A glutamate on one helix of the target, the protein with UniProt accession O13800, lay where the CDR2 and CDR3 loops of a nanobody binder met. The structures and effects described here were all predicted by computation and judged at the interface, with nothing measured.

Target sequence: MNQVTQFSGNSANLMLYWILKSYYSRFDRIMWIDTLGTFNPAALPLPCLEKTMLVRSFDAQGLKDAVDELESNLKSSEDQAYALCIDSFSNPIGLLMAQGNISFAHAFMMTLGRKCRILTRKFRLAVYLSTSLVYIKQLHLSKPALGNSWPFCLDHSYILEDQQHNKCLVHCNQSRKDLLGCSQLFLLLKGSFTHEYLTIDFYNGTPVSVSSKLHVSPSLYHSSTLNSPS

Starting nanobody: DVQLVESGGGLVQPGGSLRLSCAASGFTFSSYAVGWFRQAPGKEREFIGAITSRGIGSFYAVSEYGRFTISRDNSKNTLYLQMNSLRPEDTAVYYCAAKYGQRIMFYEDYDYWGQGTLVTVSS

Folding the sequences together gives this model.
Amino acid sequence: MNQVTQFSGNSANLMLYWILKSYYSRFDRIMWIDTLGTFNPAALPLPCLEKTMLVRSFDAQGLKDAVDELESNLKSSEDQAYALCIDSFSNPIGLLMAQGNISFAHAFMMTLGRKCRILTRKFRLAVYLSTSLVYIKQLHLSKPALGNSWPFCLDHSYILEDQQHNKCLVHCNQSRKDLLGCSQLFLLLKGSFTHEYLTIDFYNGTPVSVSSKLHVSPSLYHSSTLNSPS
Amino acid sequence: DVQLVESGGGLVQPGGSLRLSCAASGFTFSSYAVGWFRQAPGKEREFIGAITSRGIGSFYAVSEYGRFTISRDNSKNTLYLQMNSLRPEDTAVYYCAAKYGQRIMFYEDYDYWGQGTLVTVSS
Repeated sequence: MNQVTQFSGNSANLMLYWILKSYYSRFDRIMWIDTLGTFNPAALPLPCLEKTMLVRSFDAQGLKDAVDELESNLKSSEDQAYALCIDSFSNPIGLLMAQGNISFAHAFMMTLGRKCRILTRKFRLAVYLSTSLVYIKQLHLSKPALGNSWPFCLDHSYILEDQQHNKCLVHCNQSRKDLLGCSQLFLLLKGSFTHEYLTIDFYNGTPVSVSSKLHVSPSLYHSSTLNSPS
Repeated sequence: DVQLVESGGGLVQPGGSLRLSCAASGFTFSSYAVGWFRQAPGKEREFIGAITSRGIGSFYAVSEYGRFTISRDNSKNTLYLQMNSLRPEDTAVYYCAAKYGQRIMFYEDYDYWGQGTLVTVSS
């Protein structure tokens, strides 16, 4: 709550579904901005869908208009808890950059990101967004898209690494809490996460005790013990 | 003389499809957000979806997403609702509505309303 959290990687949208499936009862209203046309309502429980507004928008201006609509709703209902999910944030920004005016696109992105952060401080709002990874050949490493200034709009950033055997490893890439280097292993079944261990409370962005030492390890072998329920 | 007139309602079997139309006149259609609501007997008026005046984004109550699609044609001053895979619980009076500005999911904030068109889903 009251934070901007980013998930990056091929399975980032599945993490957004898992977050809503896990925490929808803590929110009064949910807005889902679908910029890819890939929203899957079958991934969510009916009670979650009943409080969700879907926005279909394929460009950067539509993304801004949706955030403006959310702001108006927040001002009218300041005691309500809201979630905003954006799948994906990087796609419409990338399309805007491809139109040739990189400085305008960068300013647009940063203005919108700052607005999201300000709204999370002013209202009961949690923002979860997905971005792509960019491979950096010289470093043999993938990192979140949108460049070096974008992380200043975020409270938390997680990188999703797809693993063999229908697993996904979630690494904390950036956090305003003591979560940096924490990892959580998920079982990815039928395009949905089904392993519900929480080493990290993605609602509050804080560590939680979930029956194991897995909370403290950034390594893959520590993540393999997350299947112990409490 | 603002008018919103819904058409295309009627009787349809479960699993069937309908396309509703809403013809607008008496105001600058392209300057308004426009949306669909429905009301079943004994229930409150329910938001289905809306499109902003710019037409850039479509907003949906997600429980109906995948079955229902909204669209607008500003050159014809017309709003559409395509309904697929209809169920008996979709039986309701369907209303077209228009408003200026934001807060598009709350029926209390809409300025203009159509008379409604009845959709009955029954075998």

That glutamate, target Glu69, hydrogen-bonded to the CDR3 backbone and touched binder Phe59. Alongside it, binder Ser58 and Tyr60 paired backbone to backbone with a target strand at Arg56 and Leu54.

## Round 1: position 104

In the Ile104→Gln variant, the binder's predicted hold on the target was weaker. This CDR3 residue kept its backbone hydrogen bond to target Glu69, but its side chain shifted from Glu69 to Ser72. Neighbouring binder Arg103 lost its contacts with both, suggesting that the polar replacement seated the loop less well.

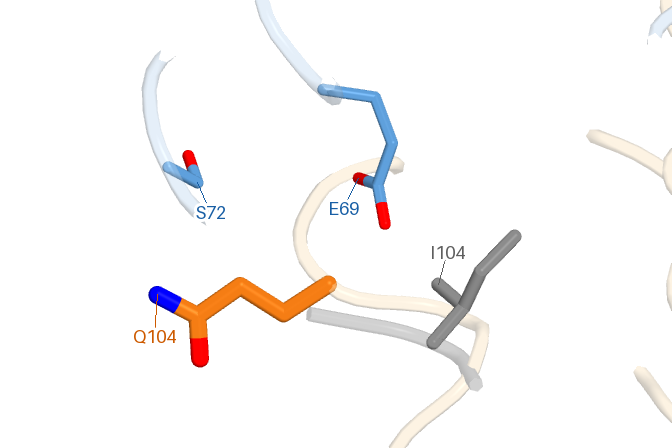
Ile104→Gln beside target Glu69 and Ser72, with the old side chain gray, the new one orange and target residues blue. Each close-up shows one of several predicted models, with close polar atoms joined by dashes; the discussion ignores those that don't recur across predictions.

## Round 2: positions 58 and 104

With Ser58→Met + Ile104→Arg, computed binding came out weaker than for the running best, still the starting design. In CDR2, methionine merely preserved the backbone bond to target Arg56. Arginine no longer lay against target Glu69 and, despite its charge, formed no salt bridge there. The cost could not be assigned to either change alone.

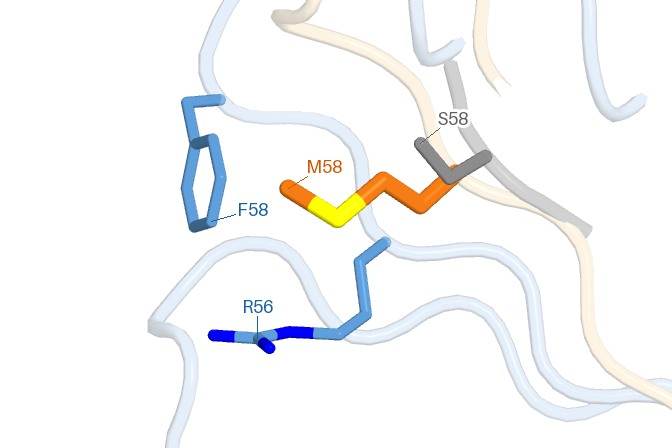
Ser58→Met with target Arg56 and Phe58.

## Round 3: positions 58 and 104

With Ser58→Glu + Ile104→Leu introduced, the predicted affinity rose, and both changes were carried forward. Glutamate added a salt bridge to target Arg56 on top of the backbone pairing, while leucine reproduced isoleucine's contacts with target Glu69. The charge pair was the visible difference, but leucine's shape may also have mattered.

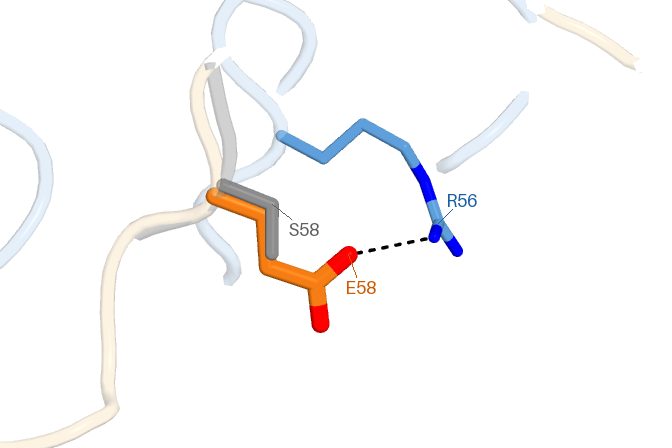
Ser58→Glu next to target Arg56.

## Round 4: position 103

In the Arg103→Leu variant, the modelled hold was far weaker than the running best's. Arginine had reached from CDR3 along the target helix, resting on Ser72 and hydrogen-bonding to Ser76. Leucine kept the backbone bond to target Glu69 and leaned on that residue, but lost both serines. This polar stretch seemed to need a long hydrogen-bond donor.

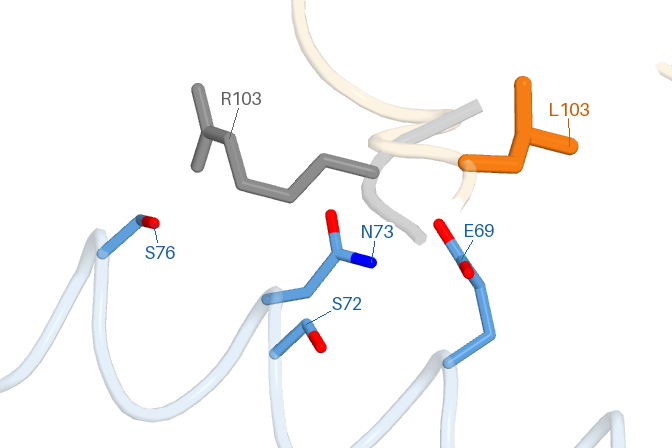
Arg103→Leu with target Glu69, Ser72, Asn73 and Ser76.

## Round 5: positions 103 and 104

With Arg103→Glu + Leu104→Ile, predicted binding came out far weaker than for the running best. The binder could not be placed reliably, so no contacts explained the result. Repulsion between the new glutamate and the acidic target helix was plausible, although that change was not tested alone.

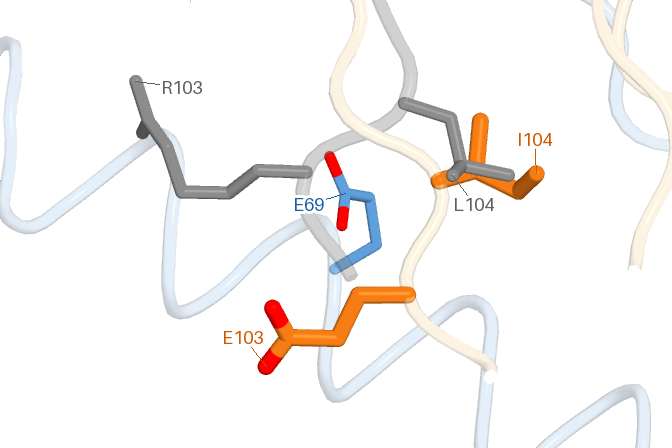
Arg103→Glu + Leu104→Ile near target Glu69, with the old binder laid onto the new pose.

## Round 6: position 56

With Ile56→Arg introduced, the computed affinity held steady, and the change was not kept. In CDR2, isoleucine had rested against target Asp59, Gln61 and Gly62. Arginine gained a salt bridge to Asp59 and a backbone bond to target Phe58 but left Gln61 and Gly62, apparently an even trade.

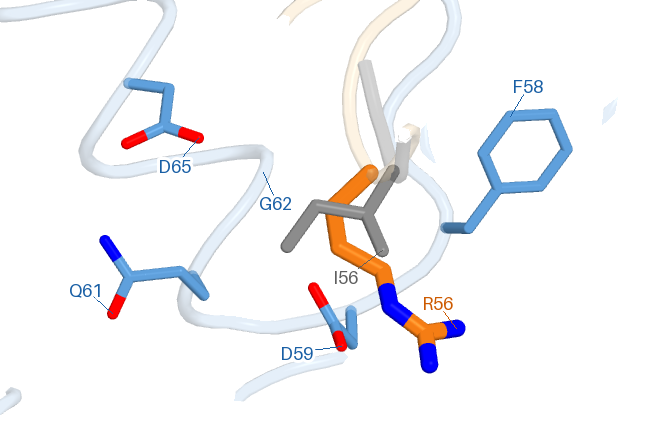
Ile56→Arg among target Phe58, Asp59, Gln61, Gly62 and Asp65.

## Round 7: position 56

In the Ile56→His variant, the binder's predicted hold was stronger, making it the running best. Histidine hydrogen-bonded to target Asp59, made a backbone hydrogen bond with target Ser57, and stayed against Asp59 and Gln61. Its ring probably suited this junction of loop and helix by adding polar bonds while preserving much of the packing.

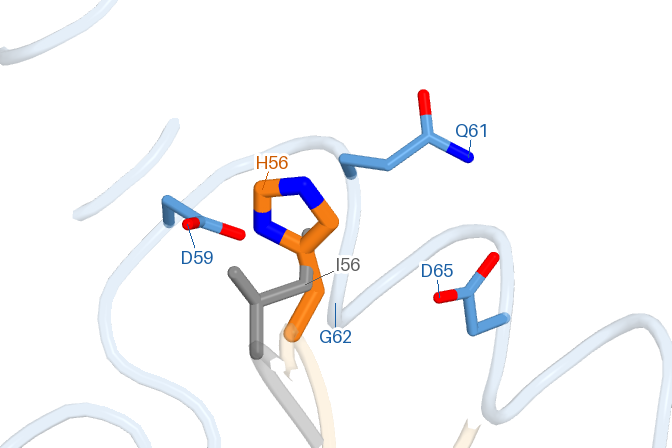
Ile56→His with target Asp59, Gln61, Gly62 and Asp65.

## Round 8: position 52

With binder Thr52→Lys, modelled binding came out weaker than for the running best. The CDR2 threonine had touched target Asp65. Lysine did too, adding a hydrogen bond to its backbone and a salt bridge to target Glu69. However, binder His56, Phe59 and Gln102 each lost some packing, so fitting in the long side chain may have cost more than its bonds returned.

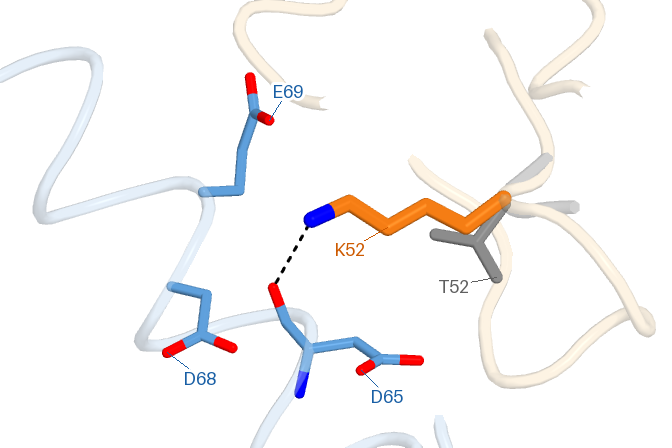
Binder Thr52→Lys facing target Asp65, Asp68 and Glu69.

## Round 9: position 52

With binder Thr52→His introduced, the expected affinity held steady, and threonine stayed. Histidine gave up the packing against target Asp65 and found no lasting partner, while binder Tyr65 gained a hydrogen bond to target Arg56. Either threonine's contact was worth little, or shifts elsewhere made up for it.

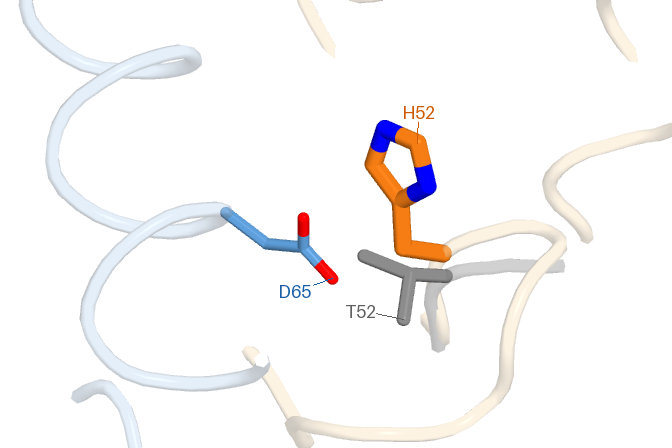
Binder Thr52→His near target Asp65.

## Round 10: position 57

In the Gly57→Val variant, the computed hold was essentially unchanged, and the running best stood. The CDR2 glycine had only grazed target Arg56, whereas valine pressed against target Ser57, Gly62 and Asp65. Binder Gln102 lost its contact with target Glu69, and the branched side chain's bulk may have offset the added packing.

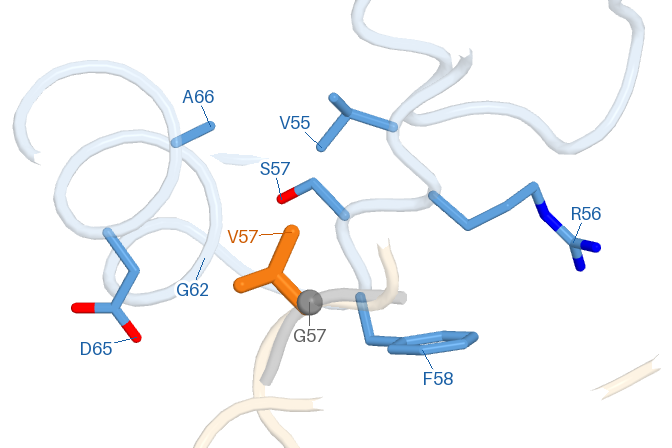
Gly57→Val amid target Val55, Arg56, Ser57, Phe58, Gly62, Asp65 and Ala66.

## Round 11: position 57

With Gly57→Ala, predicted binding came out stronger than for the running best, and alanine was adopted. Its methyl group settled against target Gly62, which glycine had not reached, and contacts elsewhere were undisturbed. A helical glycine leaves a shallow hollow, and this one seemed to fit alanine better than valine.

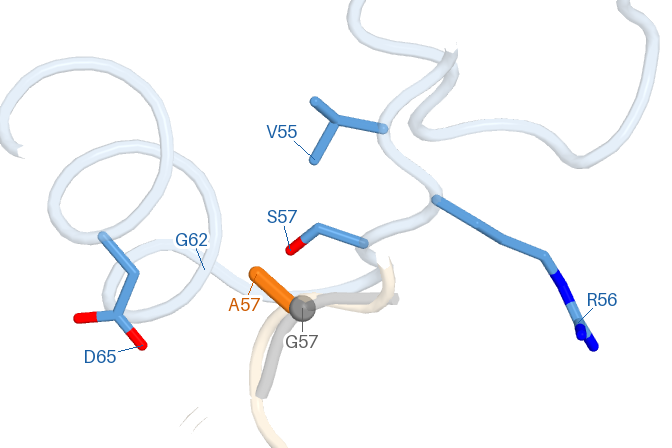
Gly57→Ala with target Val55, Arg56, Ser57, Gly62 and Asp65.

## Round 12: positions 58 and 59

With Glu58→Phe + Phe59→Tyr introduced, the modelled affinity fell. Phenylalanine replaced the salt bridge to target Arg56 with packing. Tyrosine stayed on target Met53, Val55 and Glu69 and bonded to the Asp65 backbone, but lost Ala66. Binder Tyr65 also came away from target Phe39 and Leu54. Either CDR2 change, or both, could have been responsible.

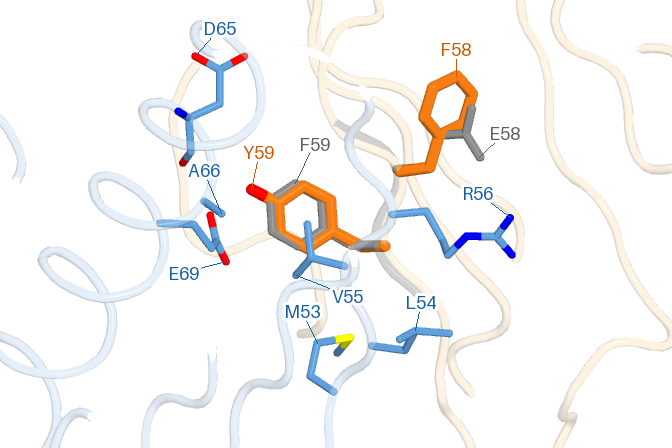
Glu58→Phe + Phe59→Tyr with target Met53, Leu54, Val55, Arg56, Asp65, Ala66 and Glu69.

## Round 13: position 58

In the Glu58→Ile variant, the predicted hold was about the same, so glutamate remained. Isoleucine kept the backbone pairing with target Arg56 and exchanged the salt bridge for contact with target Phe58, which also gained a backbone bond to binder His56. The charge pair thus appeared replaceable.

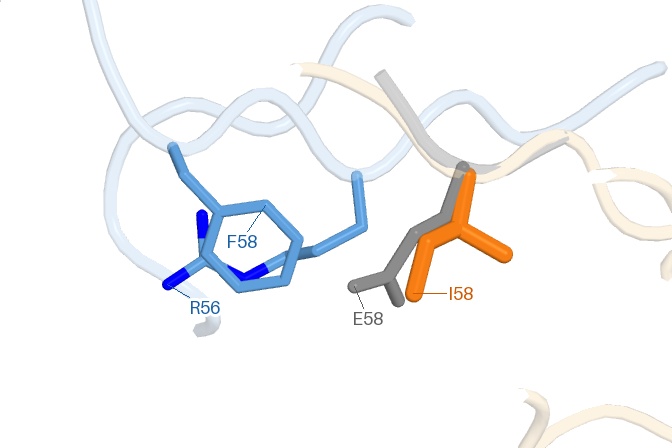
Glu58→Ile beside target Arg56 and Phe58.

## Round 14: position 56

With His56→Tyr, computed binding came out about equal to the running best, and histidine was retained. Tyrosine lost the hydrogen bonds to target Ser57 and Asp59, but paired with the backbone of target Phe58 and still covered Asp59 and Gln61. Both rings combined that packing with hydrogen bonding, which may be why they ranked alike.

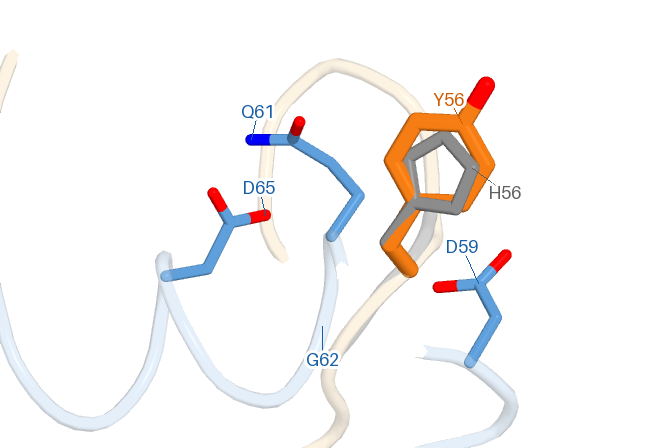
His56→Tyr with target Asp59, Gln61, Gly62 and Asp65.

## What the predictions favored

The best design came from round 11 and carried Ile56→His + Gly57→Ala + Ser58→Glu + Ile104→Leu. Its predicted binding was far better than the start's, and its interface was modelled with confidence.

Final nanobody: DVQLVESGGGLVQPGGSLRLSCAASGFTFSSYAVGWFRQAPGKEREFIGAITSRGHAEFYAVSEYGRFTISRDNSKNTLYLQMNSLRPEDTAVYYCAAKYGQRLMFYEDYDYWGQGTLVTVSS

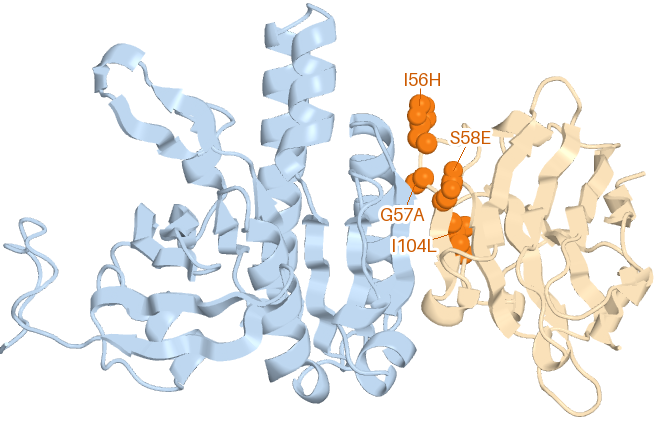
The final complex, with the target pale blue, the binder pale orange and the side chains that differ from the start as orange spheres.

Along the target helix, the predictions favored binder Arg103 reaching Ser72 and Ser76, with an aliphatic residue at 104 against target Glu69. In CDR2 they favored histidine or tyrosine at 56, a small alanine at 57, and glutamate or isoleucine at 58, while threonine or histidine served at 52. Binder positions 58 and 60 paired with the target strand through their backbones. Binder Phe59, Val62, Tyr65 and Met105 covered the hydrophobic surface around target Phe39, Met53 and Leu54, though none was varied alone.

The predictions argued most strongly against giving up Arg103, and also against glutamine at 104 and lysine at 52. Binder Met58 with Arg104, and binder Phe58 with Tyr59, were disfavored as pairs. Overall, they favored side chains that added a contact while leaving their neighbours' packing largely intact.